# Fitting a nanobody to a YolD-like protein

A tyrosine sits between a proline and a lysine in a loop of our target, a YolD-like family protein from Bacillales. Nearby helices and strands add a largely hydrophobic surface edged with charges. Every complex here is a computer model, and every binding outcome is predicted rather than measured.

Target sequence: MLKDRGTKKWQGFFLTEHVSMLKKMDIEDRKVRKPVLDEQQKLEINDLLVLSLQDGEPIQITLWLDGFIEEIGPFTITKIAPYKRRLYGLYKGGNHSFSFDSLIGAKRI

Starting nanobody: EVQLLESGGGLVQPGGSLRLSCAASGFTISSYFMSWVRQAPGKGPEWVSAIDGYNGNTDYADSVKGRFTISRDNSKNTLYLQMNSLRAEDTAVYYCAKISNVFKNRDEYRGQGTLVTVSS

Backbone model:
Amino acid sequence: MLKDRGTKKWQGFFLTEHVSMLKKMDIEDRKVRKPVLDEQQKLEINDLLVLSLQDGEPIQITLWLDGFIEEIGPFTITKIAPYKRRLYGLYKGGNHSFSFDSLIGAKRI
Amino acid sequence: EVQLLESGGGLVQPGGSLRLSCAASGFTISSYFMSWVRQAPGKGPEWVSAIDGYNGNTDYADSVKGRFTISRDNSKNTLYLQMNSLRAEDTAVYYCAKISNVFKNRDEYRGQGTLVTVSS
């Protein structure tokens, strides 16, 4: 592992740990804060989740996961558990679930 | 005006059964997630059960699974909770609740409740 933070590469654990530490700092620099949703955005998300649950409409959902934004779709909601704060659905032929805390957007495809 | 009127509570011995009713007015229960929530003396609210108003899917807290059954009669706009094998820890005021936004984690509206006492 490299540990040296200098301008030169060093052999052995210094260089490896230094590269690992720089990679860790780069990852942290690219993270974004979790978006804060207003009440209108929450209503729009609710309507799309319910539409997908009721009619089987495929939707695109936007998740915030540990500082990164992921877009998942086509996703079809199969179950909503409001008190457990989870949604369930089909994506790429498999069953998936996500926390409401991660959900920051939804739109029709 | 949204109104929820719970009834059917009472005093029952351990192992007994009760059926709670919640008459809803001002909205159609088949268009919402509906739930039962209970509050024991000196404790915070505890979710008990929910039903998806559109497709009838049900969900339960682990503490009541296998003993309680949520159901509805859409023609009467009424929600039910069948409680079997009652225990002392089931003693609480039981509320029915309408969930207006499934994405939010708070009940929007609940009734006045009905008291269930499980005692020898």

Numbering runs sequentially along each chain, without an antibody scheme. Each step mutates the template, meaning the best design so far, in the binder's recognition loops, CDR1 to CDR3.

## Step 1: p.Phe33His

Binder Phe33, in CDR1, rests against target Leu53, Ile80 and Pro82. Can histidine take its place?

Result: Predicted affinity falls, and no reliable pose emerges. A smaller, more polar ring may suit these hydrophobic neighbours less well.

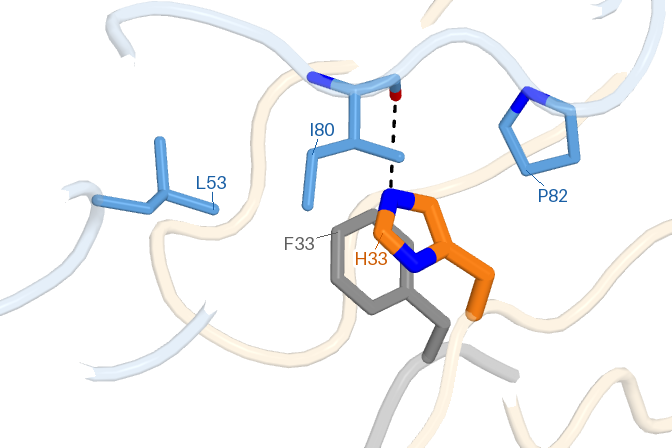
The p.Phe33His site, with the old side chain gray, the new one orange, and target Leu53, Ile80 and Pro82 blue. Dashes in these pictures mark polar contacts in a single prediction; the discussion ignores those that don't recur across predictions.

## Step 2: p.Asn55Asp

In CDR2, Asn55 only grazes target Leu53. What does a negative charge do here?

Result: Predicted affinity falls sharply, leaving the binder's placement uncertain. So faint a contact does not explain the loss.

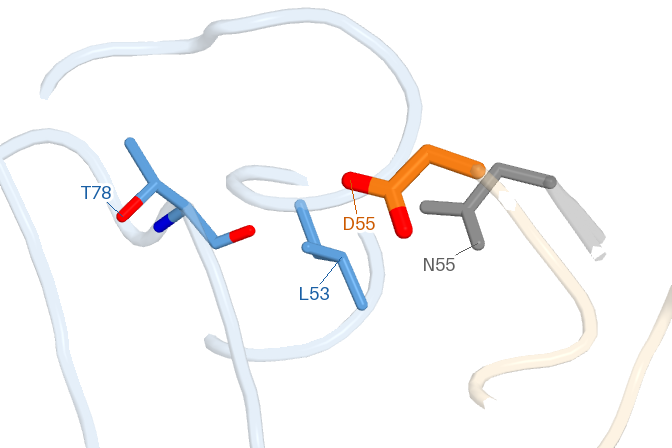
Mutation p.Asn55Asp near target Leu53 and Thr78.

## Step 3: p.Ile99His

Ile99 of CDR3 lies against target Pro82 and Tyr83. How does a histidine ring fare beside them?

Result: Predicted affinity falls. The complex cannot be modelled confidently, and the cost of burying polar atoms is one possible cause.

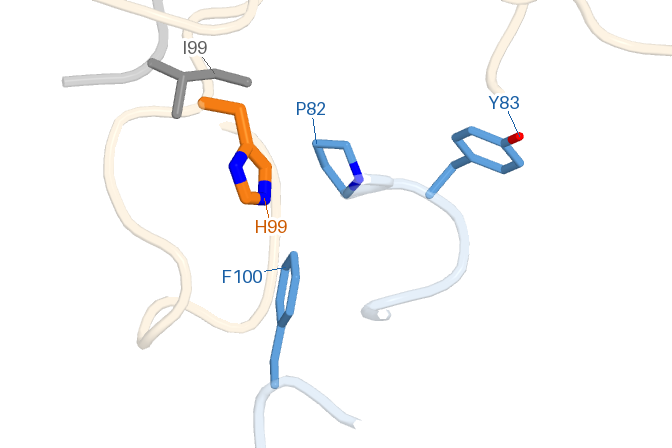
Mutation p.Ile99His beside target Pro82, Tyr83 and Phe100.

## Step 4: p.Ala97Trp + p.Phe103Tyr

In CDR3, Ala97 brushes target Tyr83, while Phe103 meets target Leu37, Lys42, Ile45 and Leu103. What happens when both grow?

Result: There is a large fall in predicted affinity, with no dependable pose. Crowding by tryptophan or burial of the new hydroxyl could be responsible.

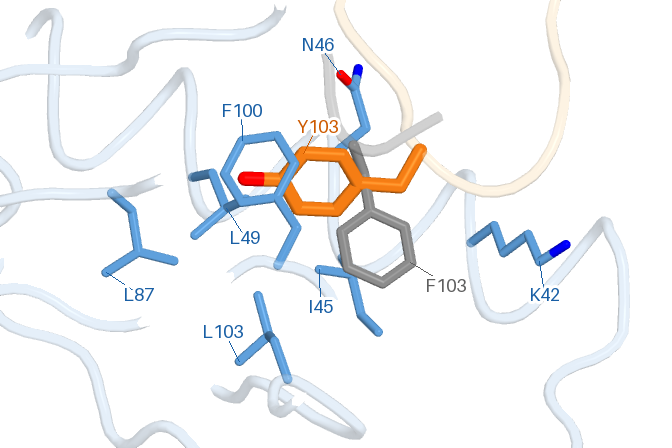
Mutation p.Phe103Tyr, overlaid on the earlier pose, with target Lys42, Ile45, Phe100 and Leu103.

## Step 5: p.Asp59Gln

Asp59 in CDR2 forms a salt bridge with target Lys84. Will a neutral amide serve?

Result: Predicted affinity falls steeply, and the binding mode becomes unclear. Glutamine can hydrogen-bond but carries no charge, so the ion pair probably matters.

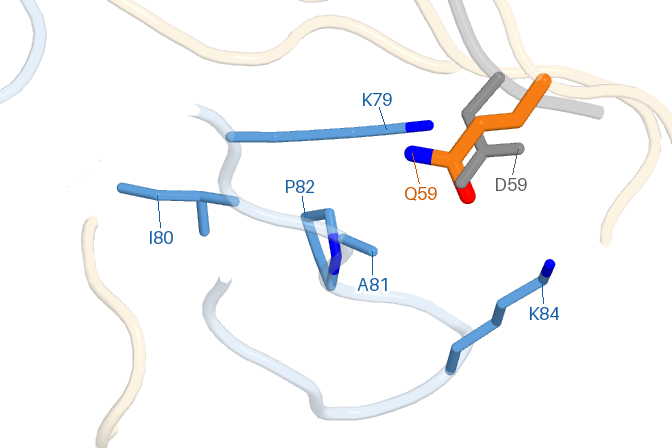
Mutation p.Asp59Gln near target Lys79, Pro82 and Lys84.

## Step 6: p.Phe103Pro + p.Lys104Leu

The template is still the starting design. Its Phe103 contacts target Leu37, Lys42, Ile45 and Leu103, and its Lys104 pairs with target Glu39. What do proline and leucine make of this CDR3 segment?

Result: Predicted affinity rises, and both mutations enter the template. The pose shifts, placing Pro103 against target Leu49, Leu87 and Phe100. Binder Leu104 takes over target Lys42, Ile45 and Leu103, and its backbone hydrogen-bonds to target Asn46.

Elsewhere, binder Phe33 leaves target Leu53 and Ile80 for Tyr83, which gains a hydrogen bond with binder Asp59 and loses that with binder Ser35. Broader hydrophobic coverage may explain the gain, though neither mutation can be credited alone.

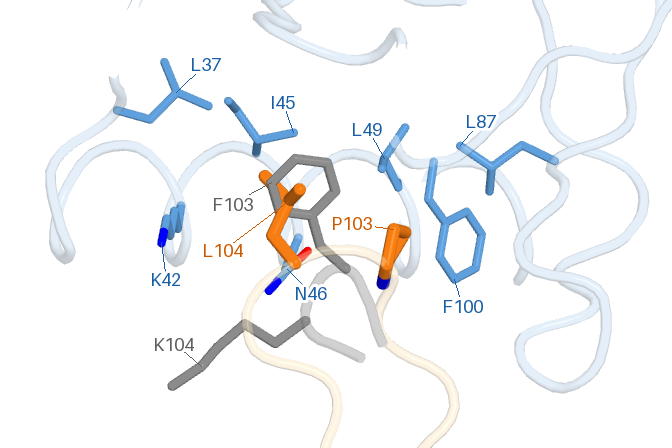
Mutations p.Phe103Pro + p.Lys104Leu among target Lys42, Ile45, Asn46, Leu49, Leu87 and Phe100.

## Step 7: p.Leu104Ser

The binder's Leu104 side chain now touches target Lys42, Ile45 and Leu103. How does small, polar serine compare?

Result: Predicted affinity falls a long way, and no convincing pose is found. Serine likely leaves this hydrophobic patch uncovered.

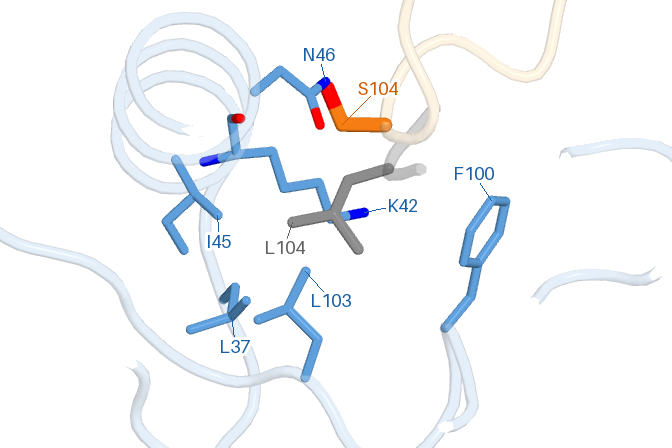
Mutation p.Leu104Ser, overlaid on the earlier pose, near target Lys42, Ile45 and Leu103.

## Step 8: p.Phe33His

In the current template, Phe33 leans on target Pro82 and Tyr83. What does histidine do in this setting?

Result: Predicted affinity rises, so His33 is carried forward. It keeps those contacts and hydrogen-bonds to the backbone of target Ile80, while binder Tyr54 settles against target Leu53 and Ile80. The same mutation lost in step 1, suggesting that the shifted pose gives the polar ring a partner.

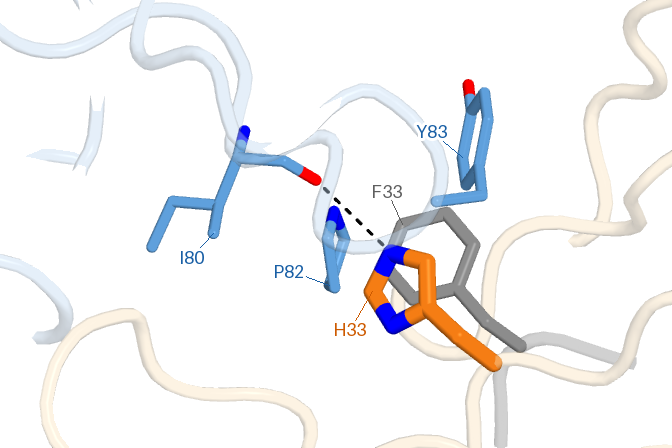
Mutation p.Phe33His beside target Ile80, Pro82 and Tyr83.

## Step 9: p.Tyr54Phe

Tyr54 of CDR2 sits against target Leu53 and Ile80. What follows from removing its hydroxyl?

Result: Predicted affinity falls sharply. Phe54 finds no lasting contact, and binder Asp59 loses a salt bridge to target Lys79, although binder Asn105 and Arg106 gain contacts. The hydroxyl may help orient the binder, but no hydrogen bond to the target accounts for this.

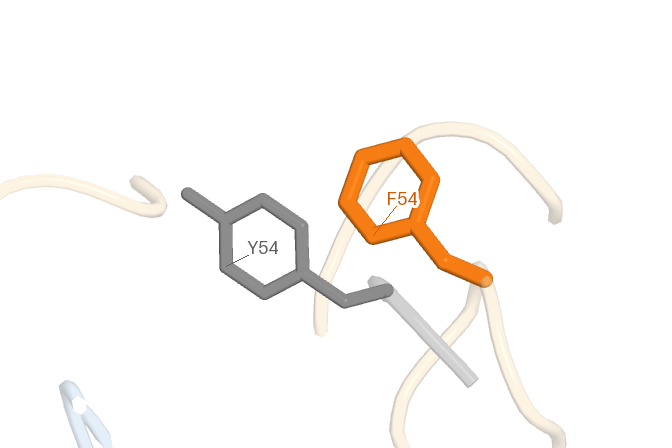
Mutation p.Tyr54Phe, with the old binder overlaid on the new pose and no target residue near enough to draw.

## Step 10: p.Leu104His

Binder Leu104 nestles among target Lys42, Ile45, Asn46 and Leu103. Does histidine suit that space?

Result: A steep fall in predicted affinity comes with an unresolved pose. The ring is probably too polar for this patch.

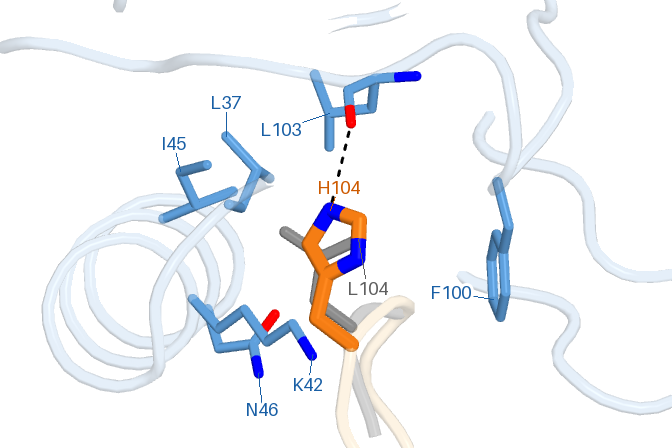
Mutation p.Leu104His among target Lys42, Ile45, Asn46 and Leu103.

## Step 11: p.Leu104Tyr

What if tyrosine replaces the same leucine against target Lys42, Ile45, Asn46 and Leu103?

Result: Predicted affinity falls. Tyr104 contacts target Leu37, Lys42 and Ile45, keeps the backbone bond to Asn46, and hydrogen-bonds to the backbone of target Leu103. Despite further gains nearby, binder Tyr54 loses target Leu53 and Ile80, and binder Pro103 loses target Leu87. The larger ring seems to fit at the expense of other packing.

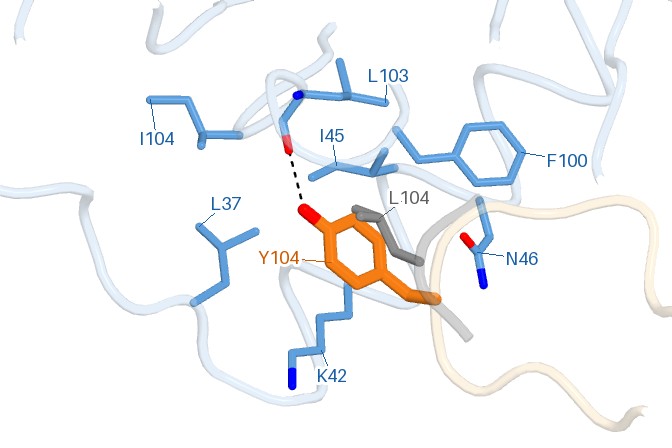
Mutation p.Leu104Tyr with target Leu37, Lys42, Ile45, Asn46 and Leu103.

## Step 12: p.Asp59Ala + p.Asn101Glu

Binder Asp59 forms salt bridges with target Lys79 and Lys84 and hydrogen-bonds to Tyr83. CDR3's Asn101 skims target Ile80 and Pro82. Can the negative charge move between loops?

Result: Predicted affinity falls heavily, without a trustworthy pose. Losing the aspartate is a plausible cause given step 5, but the glutamate may contribute.

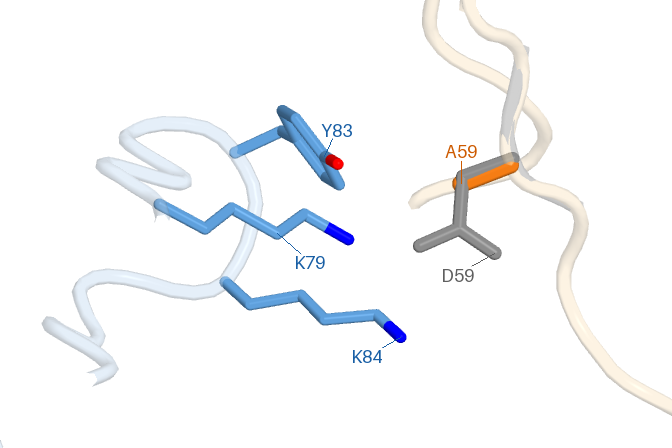
Mutation p.Asp59Ala, overlaid on the earlier pose, beside target Lys79, Tyr83 and Lys84.

## Step 13: p.Asn105Gln

Asn105 in CDR3 makes glancing contact with target Asn46. What does a longer amide change?

Result: The fall in predicted affinity is large. Gln105 just reaches target Leu43 and Asn46, and binder Tyr54 loses target Ile80. These small changes leave the size of the effect unexplained.

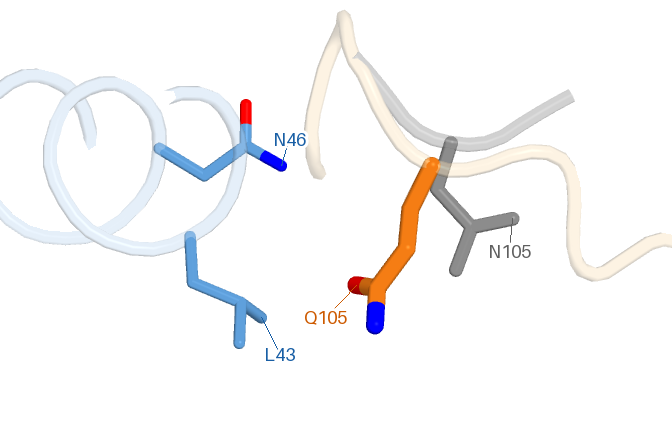
Mutation p.Asn105Gln near target Leu43 and Asn46.

## Step 14: p.Leu104Val

Binder Leu104 contacts target Lys42, Ile45, Asn46 and Leu103. How does valine, another aliphatic residue, perform there?

Result: Predicted affinity falls sharply, and the binder cannot be placed reliably. Hydrophobicity alone seems insufficient, as valine is shorter and branches closer to the backbone.

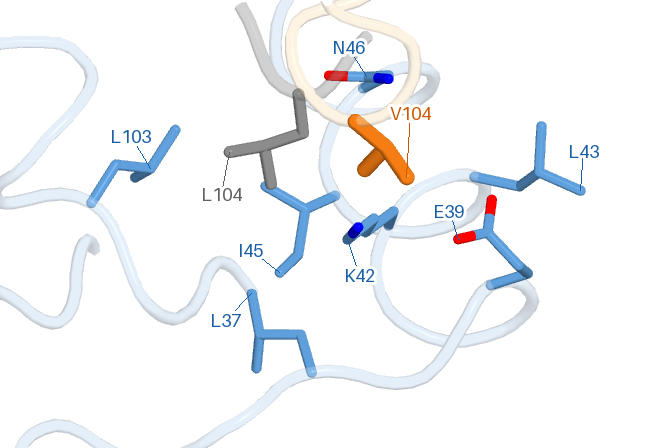
Mutation p.Leu104Val, overlaid on the earlier pose, among target Lys42, Ile45, Asn46 and Leu103.

## Step 15: p.Arg106Tyr

CDR3's Arg106 forms a salt bridge with target Asp101 but lies near the like charge of target Arg85. Is a neutral ring preferable?

Result: Predicted affinity falls. Tyr106 rests on target Pro82, while binder Tyr54 parts from target Leu53 and Ile80. The lost salt bridge and packing may outweigh any relief from repulsion.

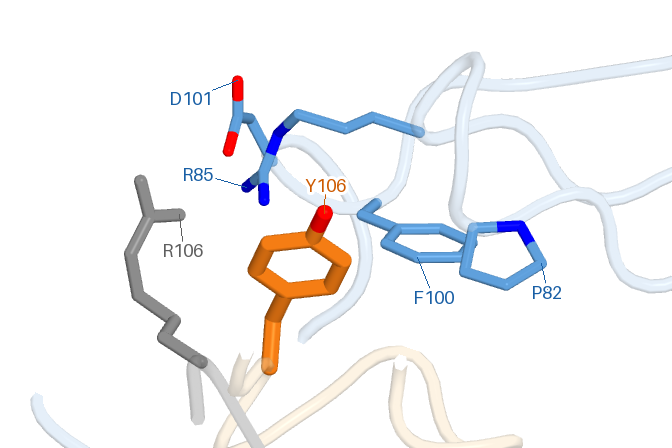
Mutation p.Arg106Tyr with target Pro82, Arg85, Phe100 and Asp101.

## Step 16: p.His33Phe + p.Leu104Asp

Binder His33 bonds to target Ile80's backbone and touches Pro82 and Tyr83, while binder Leu104 covers the patch around target Ile45. What if the first loses polarity and the second gains charge?

Result: Predicted affinity falls far below the template's, with no credible pose. Both mutations are suspect, since one undoes step 8 and the other would put a charge against hydrophobic side chains.

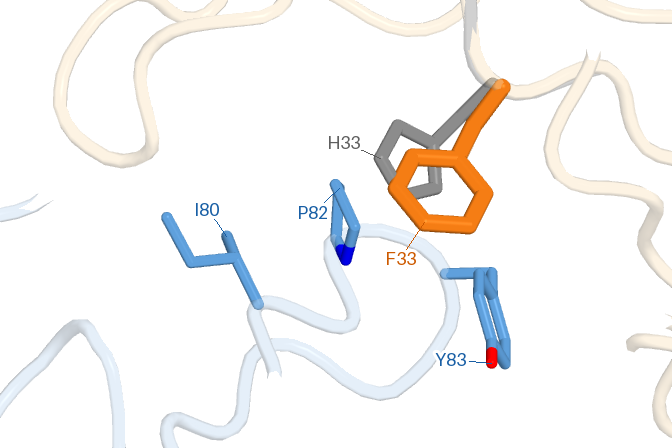
Mutation p.His33Phe, overlaid on the earlier pose, beside target Ile80, Pro82 and Tyr83.

## Step 17: p.Val102Thr

Val102 of CDR3 lies against target Asn46. Does similarly shaped threonine suit this polar neighbour?

Result: Predicted affinity falls. Thr102 keeps the contact without adding a hydrogen bond to the target, and binder Tyr54 loses target Leu53 and Ile80. The new hydroxyl may give up water for little return.

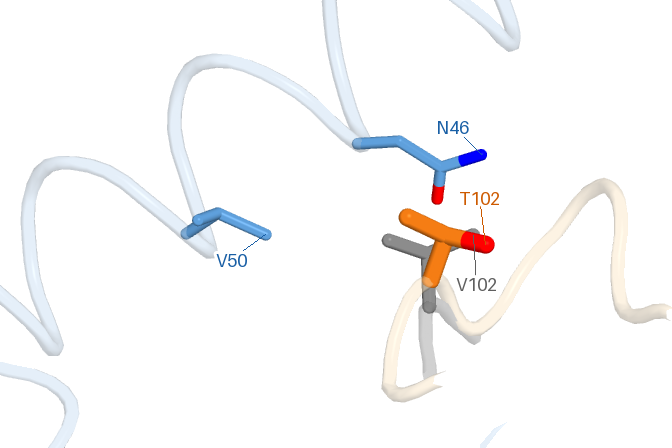
Mutation p.Val102Thr near target Asn46 and Val50.

## Step 18: p.Ile99His

Binder Ile99 still touches target Pro82 and Tyr83. How does histidine fare on the present template?

Result: Predicted affinity rises, and His99 joins the template. It keeps the same partners, while target Ile80 trades contact with binder Tyr54 for binder Pro103. The contrast with step 3 suggests that the intervening mutations let the ring fit, though its own contacts do not reveal why.

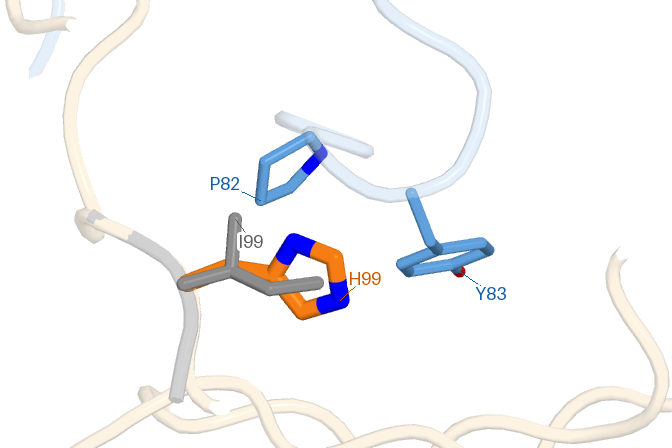
Mutation p.Ile99His beside target Pro82 and Tyr83.

## Step 19: p.Ala50Tyr + p.Leu104Tyr

CDR2's Ala50 touches target Tyr83, and binder Leu104 meets target Lys42, Ile45 and Leu103. What does tyrosine bring at both sites?

Result: Predicted affinity falls steeply, and the pose is uncertain. Tyr104 was already unfavorable on an earlier template, and Tyr50 may crowd target Tyr83, but their effects cannot be separated here.

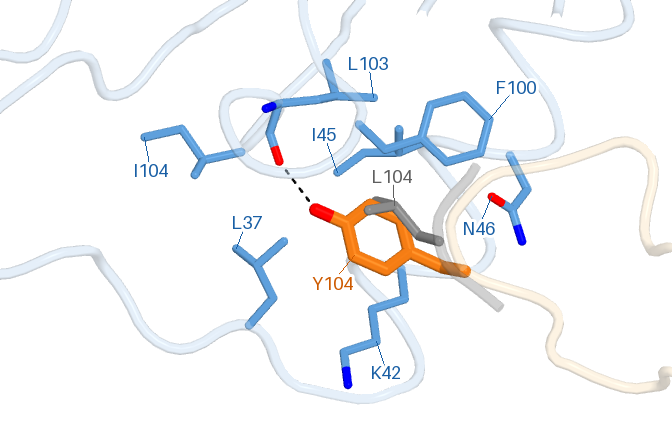
Mutation p.Leu104Tyr among target Leu37, Lys42, Ile45 and Leu103.

## What this target wants

The best design comes from step 18 and carries p.Phe33His + p.Ile99His + p.Phe103Pro + p.Lys104Leu. Its predicted affinity is far above that of the start, and its interface is modelled with moderate confidence.

Final nanobody: EVQLLESGGGLVQPGGSLRLSCAASGFTISSYHMSWVRQAPGKGPEWVSAIDGYNGNTDYADSVKGRFTISRDNSKNTLYLQMNSLRAEDTAVYYCAKHSNVPLNRDEYRGQGTLVTVSS

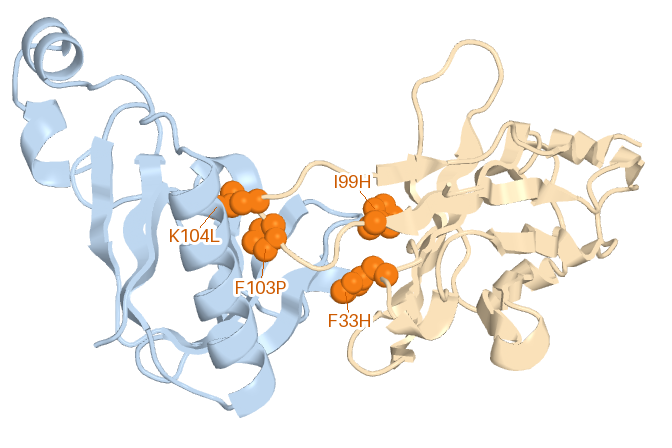
The final complex, with the target pale blue, the binder pale orange and the mutated side chains as orange spheres.

The predictions favor surrounding target Tyr83 with binder His33, Trp47, Ala50, Asp59 and His99. Binder position 59 appears to need a negative charge facing target Lys79 and Lys84. Histidine suits position 33, where it bonds to the target backbone, and position 99, but both help only in templates with the remodelled CDR3.

On the hydrophobic surface, the models favor binder Pro103 and Leu104 together, with proline against target Leu49, Leu87 and Phe100, and leucine against target Ile45 while its backbone bonds to Asn46. Shorter, polar and aromatic replacements for that leucine all lower predicted affinity.

The predictions also favor keeping binder Tyr54, Asn55, Val102, Asn105 and Arg106, where even conservative changes can be costly. More tentatively, since these were tested only in pairs, they argue against bulky rings at binder Ala50 and Ala97, next to target Tyr83.